# Fitting a helical minibinder to NadR

A surface that mixes greasy side chains with exposed charges sets a binder two chemical tasks: it must cover the nonpolar patches closely, and it must leave the charges with either a partner or access to water. This site on the transcription repressor NadR, from Negativicutes, posed both, across a surface built of helices, strands and loops.

The target sequence was: MRTEERRNKVLQSLQNSKEPLTGTQLAAEYGVSRQIIVGDISILRAMGTPIYATPRGYILPEKKQSKGTVIATITCRHDGRDMRRELETIVDEGACVRDVIVEHPVYGEIHGHLMLSSRHDIDVFIEKMEQSKAKPLLDVSSGVHLHTLEVPDTEALNRIVEKLKKLGILAEGGQV

The starting binder, 72 residues arranged in three helices, was: HPSEEEQERFQRLMQAFTEAFEQAKGPDDLLDSGMEIARQFGMGDDDEKMEEFFRQFELFRGMYMMLAARNQ

Backbone model:
């Protein structure tokens, strides 16, 4: 079975299950090592599939949003080092920043999982980022990136967009 | 409260992820490099360590993309 075909079947198994599936269970089902399954999950998540790792296994939530919320994608671009201000503007309106999406010259569209819902989440994230001492050499996007947002309502989304525009963070044509 | 040794290990792991991410030729090549990193850091030995490896890798991807976006 080809690697891409196996990854698609792993996704299908998760879509069809109401219970978490362990890497061991998926490995047995597809006749591969557990490490191969864990790698498949990692790639699926990197390509935008919202698989959650829990103590009981992997799940793909049937419901992708809370009832009554809005899912939107915004395009952001910084004129400087405004990452904290960008993220705080969003969460202060009650939104969750679910991810960051960048168009990469090698990978195409690639997703980073964030799930930031509060200033505290942002503080922890930034502290970890600083502790990493990571210094990317590649300018893959010239500061352009997307976020998937889960927002309480369209009025909150409109306030976020307005505030980001005033801060010069929202990129031109950056609406849903 | 991480020790100096734990901080240094975290930094080495994040540096290894950064290098692999920037050198890979696509998602499958990145996965191969990641699995090699897991072995190098002793995280491929059992299920619990492998889960920790992928938690660290997920954190890395989010951090890396935000850092790359910041460094205009």
């Amino acid at each position: 079975m080809r690697t891409e075909e196996r990854r698609n079947k792993v996704l299908q198994s998760l879509q069809n299950s109401k219970e978490p599936l362990t890497g061991t269970q998926l490995a047995a089902e597809y006749g591969v090592s557990r490490q191969i399954i864990v790698g498949d999950i990692s790639i699926l998540r990197a390509m935008g599939t919202p698989i959650y790792a829990t103590p009981r296994g992997y799940i793909l939530p049937e419901k992708k949003q809370s009832k009554g919320t809005v899912i939107a994608t915004i395009t952001c671009r910084h004129d400087g080092r405004d990452m904290r201000r960008e993220l705080e503007t969003i969460v202060d309106e009650g939104a969750c920043v679910r991810d960051v999406i960048v168009e990469h010259p090698v990978y195409g569209e690639i997703h980073g999982h964030l799930m930031l819902s509060s200033r505290h989440d942002i503080d922890v994230f930034i502290e970890k980022m600083e502790q990493s001492k990571a210094k990317p050499l590649l300018d893959v996007s010239s500061g352009v990136h997307l976020h998937t947002l889960e927002v309480p309502d369209t009025e909150a989304l409109n306030r976020i967009v307005e505030k980001l525009k005033k801060l010069g963070i929202l990129a031109e044509g950056g609406q849903v | 409260h991480p020790s100096e040794e734990e901080q240094e290990r975290f930094q080495r792991l994040m540096q290894a992820f950064t290098e692999a991410f920037e050198q890979a030729k696509g998602p499958d090549d990145l996965l191969d490099s990641g699995m090699e990193i897991a072995r190098q850091f002793g995280m491929g030995d059992d299920d619990e360590k492998m889960e920790e490896f992928f938690r660290q890798f997920e954190l890395f991807r989010g951090m890396y993309m935000m850092l790359a976006a910041r460094n205009q």

Every structure and binding outcome here came from computation, and nothing was measured. Each candidate carried one or two swaps and was compared with the baseline, the best design up to that point.

## The third helix and its neighbors

The first candidate, Gly62Leu/Arg70Trp, was predicted to render the binder far less potent than the baseline. Both original residues had only grazed the target, Gly62 near the target's Val100, Gly112 and Phe125, and Arg70 near its Gly80, Met83 and Met129. The variant could not be placed reliably, so its contacts were unknown. Both swaps added bulk, and crowding was a plausible cause, although neither could be blamed alone. The starting design remained the baseline.

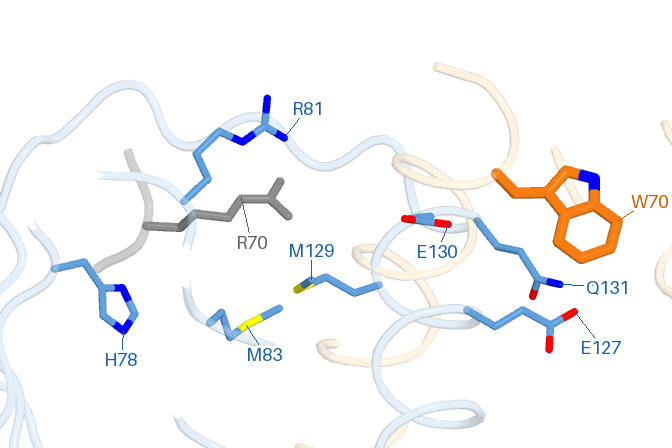
Arg70Trp is shown near target Met83 and Met129, with the variant laid onto the earlier design's pose, the old side chain gray, the new one orange and target residues blue. Throughout, dashed lines are the polar contacts of just the one model drawn; some don't hold up in repeat predictions, and the text doesn't count them.

Relative to the baseline, Met66Tyr/Leu67Val greatly weakened the modelled association. The binder's Met66 had nestled among target Met83, Leu87, Val100, Phe125 and His147, while its Leu67 lay against target Met129, Ala134 and Pro136. No dependable pose emerged, and the pair was dropped. A rigid tyrosine ring may have fitted poorly where methionine could bend, or valine, shorter and less comfortable in a helix, may have loosened the adjoining patch.

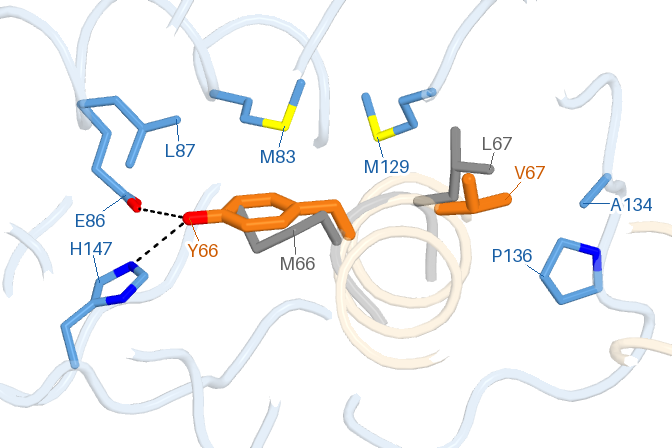
Met66Tyr/Leu67Val is shown with target Met83, Leu87, Met129, Ala134, Pro136 and His147.

With Asp28Ala/Arg61Glu, engagement with the target was expected to be severely impaired. Asp28, on the binder's second helix, had formed a salt bridge with target Arg7, which alanine could not keep. The binder's Arg61 had rested on target Ala46, close to the like charge of target Arg45. Reversing that charge looked attractive on paper, but without a trustworthy model its effect could not be separated from the lost bridge. The baseline stood.

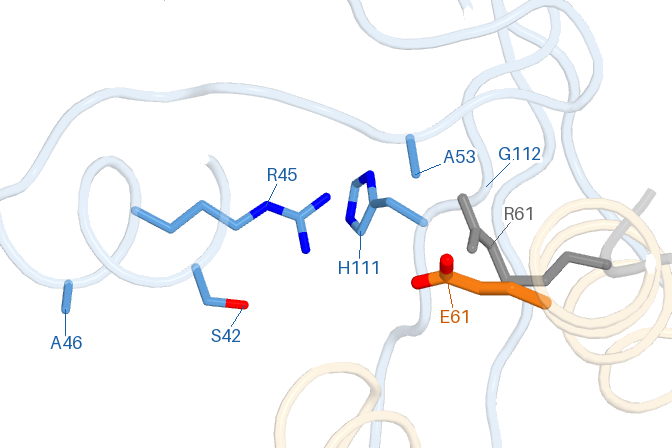
Arg61Glu is shown beside target Ser42, Arg45, Ala46 and His111.

## Aromatic contacts on the first helix

Phe21Met was predicted to make the binder less potent than the baseline, and was not kept. The phenylalanine ring had lain against target His104, Tyr107 and Ile110, with a hydrogen bond from its backbone to Tyr107. The variant's placement was uncertain. Because methionine is also nonpolar, the result suggested that the ring's broad, flat shape mattered in addition to its greasiness.

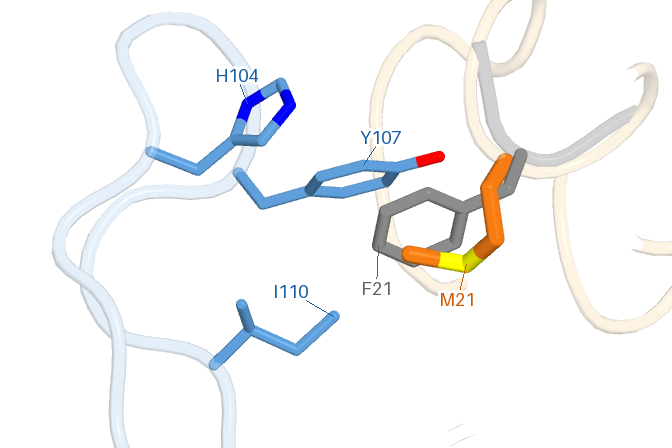
Phe21Met is shown with target His104, Tyr107 and Ile110.

Phe10Asn sharply weakened the computed association relative to the baseline. This binder phenylalanine had covered target Gln131 and Ser132. Those are polar residues, but they also present carbon surfaces on which a ring can rest. Small, polar asparagine probably gave up that cover, though no reliable structure showed it, and phenylalanine stayed.

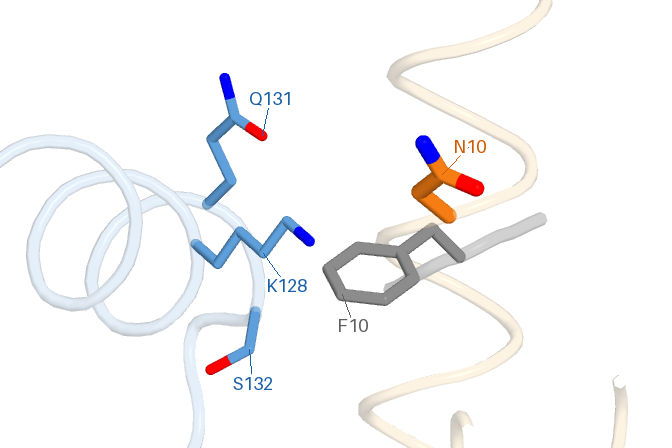
Phe10Asn is shown with target Lys128, Gln131 and Ser132.

## The nonpolar center and its polar borders

When the binder took on Asp47His/Met66Asp, its predicted engagement was badly impaired. The binder's Asp47, early in the third helix, had made a salt bridge with target Arg34, and histidine lacked the negative charge for it. The other swap assigned a charge to the largely hydrophobic pocket around target Leu87 and Phe125, where shedding water would be costly. Either could have explained the result, as no credible pose was available, and both were discarded.

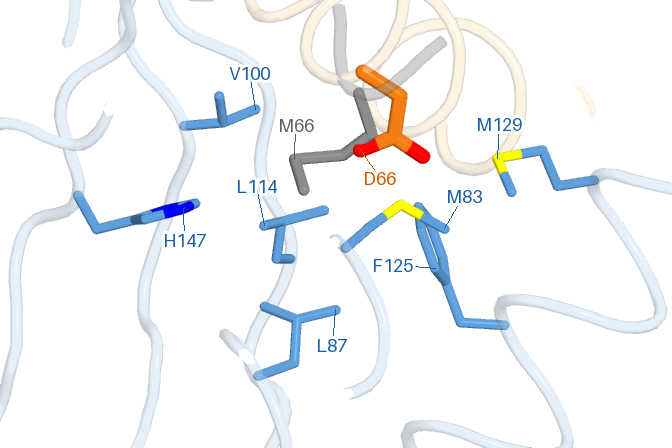
Met66Asp is shown among target Met83, Leu87, Val100 and Phe125, with the variant laid onto the earlier design's pose.

Phe10Gln/Gln72Phe was expected to leave the binder much less potent than the baseline. It removed the ring that covered target Gln131 and Ser132, and put one at the binder's tip, where glutamine had touched target Ser142. The new contacts could not be determined. The outcome fitted the idea that an amide was a poor substitute for the binder's Phe10, although the terminal swap may have contributed. Neither was retained.

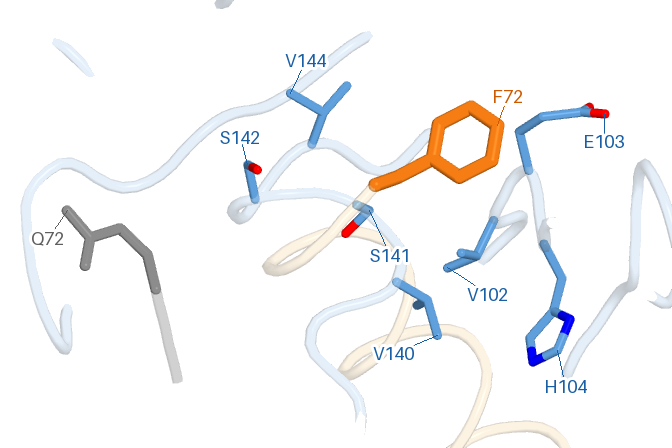
Gln72Phe is shown near target Val140, Ser141 and Ser142, with the variant laid onto the earlier design's pose.

Against the baseline, Gln11Leu/Met63Tyr greatly weakened the predicted association. Gln11, on the binder's first helix, had hydrogen-bonded to the backbone of target Gln131 and leaned on target Lys133. Its third-helix Met63 had fitted among target Phe125, Lys128, Met129 and Ser132. Leucine could not supply that side-chain bond, and tyrosine may have been too wide, but no secure pose distinguished these explanations. This candidate was set aside.

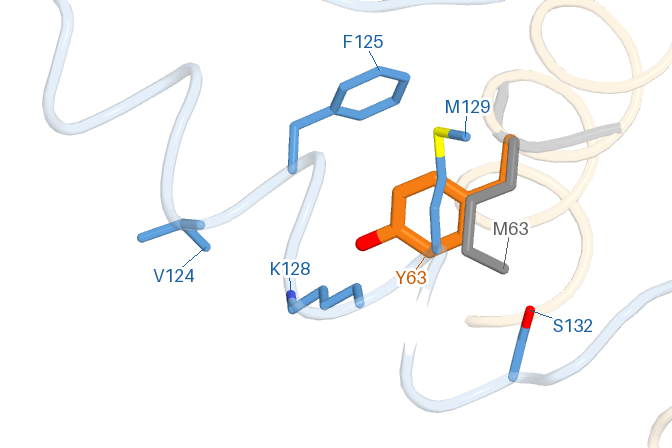
Met63Tyr is shown with target Phe125, Lys128, Met129 and Ser132.

With Phe54Arg/Asn71Tyr, modelled engagement was heavily impaired, and the baseline held. Phe54, on the binder's third helix, had lain across target Val38, Gly39 and Ser42, while Asn71 in its tail only brushed target Pro136. A glycine leaves a shallow hollow on a helix that can suit a ring better than a charged arginine. That was a reasonable suspicion only, given the paired swaps and an unresolved complex.

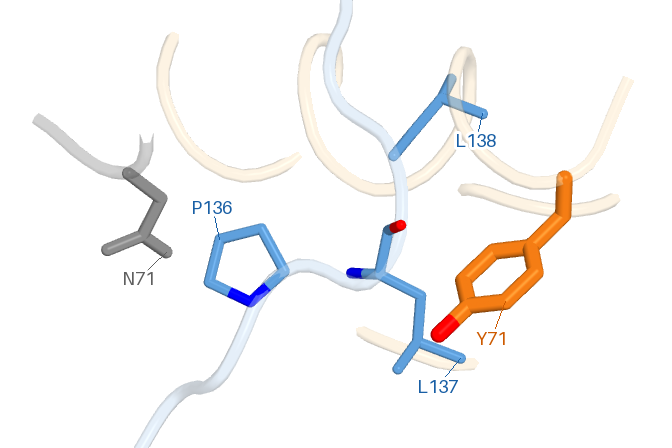
Asn71Tyr is shown near target Pro136, Leu137 and Leu138, with the variant laid onto the earlier design's pose.

## The target's strands and nearby loops

Met65Tyr was predicted to render the binder far less potent than the baseline, and was dropped. This third-helix methionine had sat on target Val100, Val102 and Ile110, an aliphatic patch on the strands. The variant yielded no convincing pose, but the lone swap suggested that the patch had little room for a large ring with a hydroxyl to satisfy.

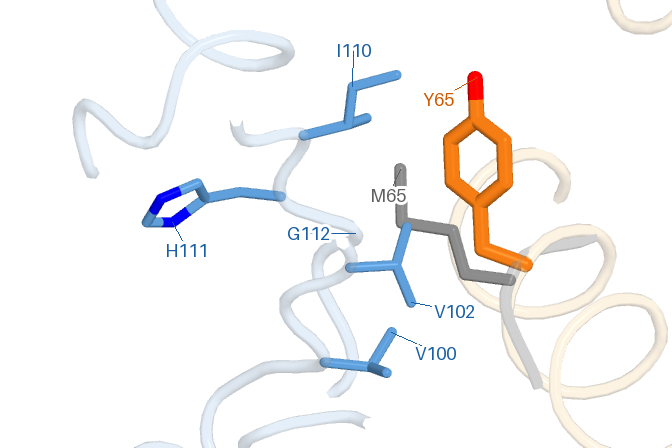
Met65Tyr is shown with target Val100, Val102 and Ile110.

Relative to the baseline, Leu67Met/Arg70Ala strengthened the computed association. The binder's Met67 kept leucine's partners, target Met129, Ala134 and Pro136. Where arginine had made only glancing contact, its Ala70 formed a backbone-to-backbone hydrogen bond with target Gly80. Elsewhere, binder Pro27 reached target Met47, and binder Arg61 no longer sat close to target Arg45. A small, helix-friendly alanine may have let the backbone settle closer, but the credit belonged to the pair. This candidate became the baseline.

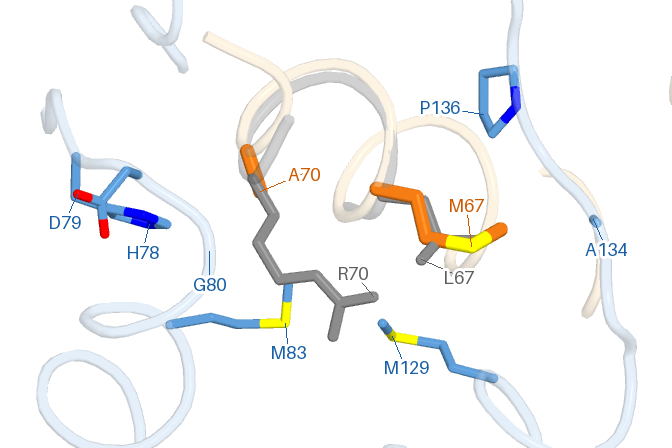
Leu67Met/Arg70Ala is shown with target Gly80, Met83, Met129, Ala134 and Pro136.

Once the binder took on Glu22Asp/Gln72Met, its engagement was expected to be impaired. On its first helix, Asp22 preserved glutamate's contact with target Leu137, including the hydrogen bond to that backbone. Its terminal residue left target Ser142 for target Gly80 and Met129. Binder Arg61 gained a hydrogen bond to the backbone of target His111, and binder Met65 reached target Ile101, but the binder's Phe21 and Glu58 lost touch with target His104 and His113, respectively. These mixed changes gave no clear explanation, and neither swap was kept.

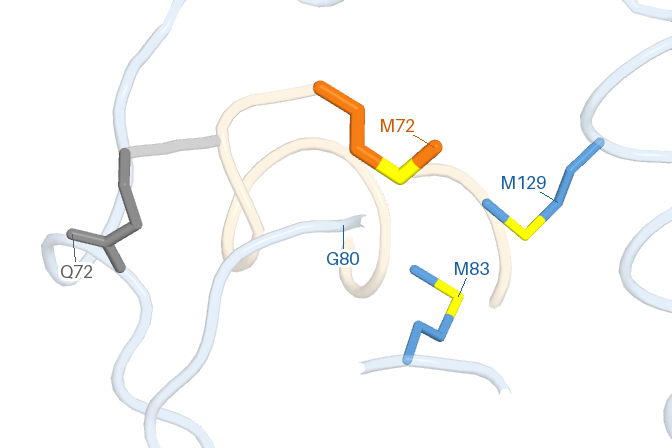
Gln72Met is shown with target Gly80, Met83 and Met129, with the old binder laid onto the new pose.

Met65Leu was predicted to make the binder more potent than the baseline. Leucine met the same target residues as methionine had in that baseline: Val100, Val102, Ile110 and His111. One turn away, binder Arg61 gained contact with target Ile110 and a hydrogen bond to the backbone of target His111. Taken with the tyrosine result, this suggested a preference for a compact aliphatic side chain, perhaps because leucine gives up less flexibility on binding than methionine. The swap joined the baseline.

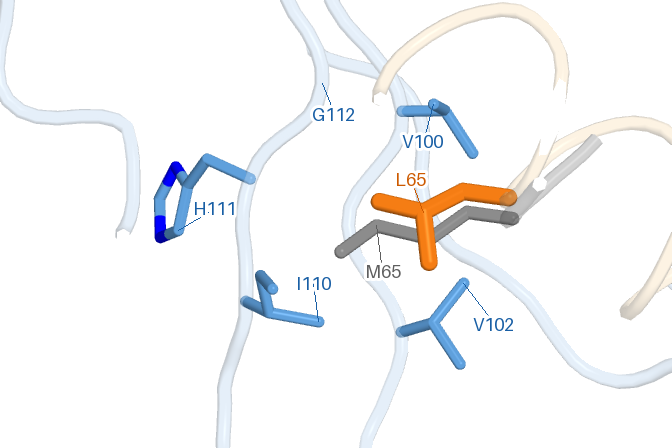
Met65Leu is shown with target Val100, Val102, Ile110 and His111.

## Between a target helix and strand

Lys25Arg/Arg61Leu strengthened the modelled association relative to the baseline. In a binder loop, Arg25 merely skimmed target Val106, as lysine had. The binder's Leu61 lay against target Ala46 and Ile110, giving up arginine's hydrogen bonds to the backbones of target Ala46 and His111. The second helix also gained contacts, binder Asp28 with target Thr3 and Glu4, and binder Met35 with target Ile36. Nonpolar packing may have outweighed the lost bonds, although leucine was never tested alone. Both swaps were carried forward.

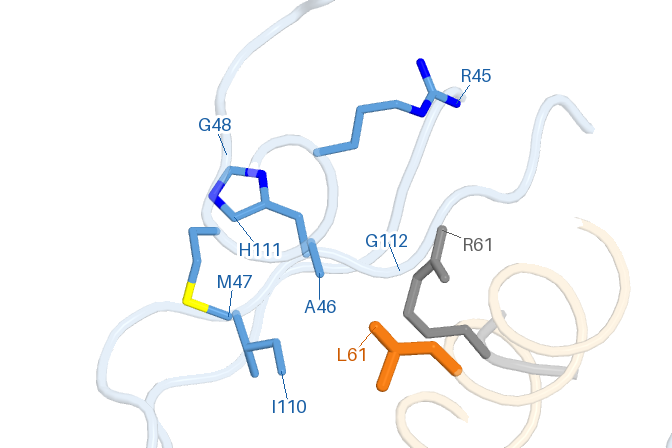
Arg61Leu is shown with target Arg45, Ala46, Ile110 and His111.

With Leu61Tyr/Asn71Gly, predicted engagement was severely impaired. The binder's Tyr61 still touched target Ala46 and Ile110, and its residue 71 remained peripheral, now near target Asp139 and Gly143 instead of Gly80. Farther away, binder Phe21 lost its packing against target His104 and Tyr107 and its backbone bond to the latter. New backbone bonds from binder Arg25 and Gly26 to that tyrosine, and contact between binder Glu22 and target Pro136, apparently did not compensate. The larger ring may have shifted the binder, or glycine may have loosened its tail. The baseline was unchanged.

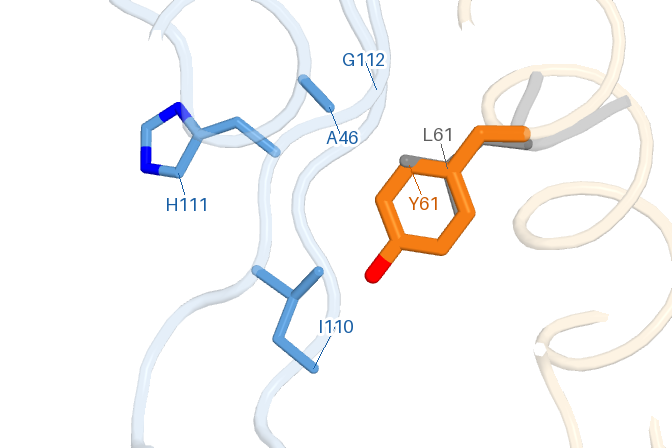
Leu61Tyr is shown with target Ala46, Ile110, His111 and Gly112.

## The whole interface

The best design in the series carried Lys25Arg/Arg61Leu/Met65Leu/Leu67Met/Arg70Ala. It ranked far above the start in predicted binding, and its interface was modelled with confidence.

Its sequence was: HPSEEEQERFQRLMQAFTEAFEQARGPDDLLDSGMEIARQFGMGDDDEKMEEFFRQFELFLGMYLMMAAANQ

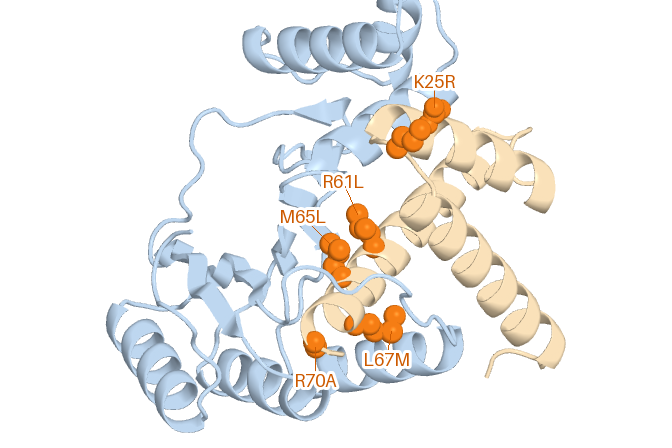
The whole final complex is shown with the target pale blue, the binder pale orange and the side chains that differ from the start as orange spheres.

The predictions favored a binder whose third helix presented medium-sized nonpolar side chains: leucines at 61 and 65 beside target Ile110, and methionines at 63, 66 and 67 around target Phe125 and Met129. Small residues accompanied them at binder positions 62 and 70. Phenylalanines at binder positions 10, 21 and 54 covered the flanks, while the binder's Asp28 paired with target Arg7, its Asp47 and Glu51 with target Arg34, and its Glu58 with target Arg45.

Single swaps directly supported the binder's Phe10, Phe21 and Leu65, whereas the other preferences rested on paired swaps or modelled contacts. Within those limits, the predictions favored keeping the flanking rings and salt bridges, and avoiding charge at binder positions 54 and 66, added bulk at 62 and 70, and tyrosine at 61, 63, 65 and 66.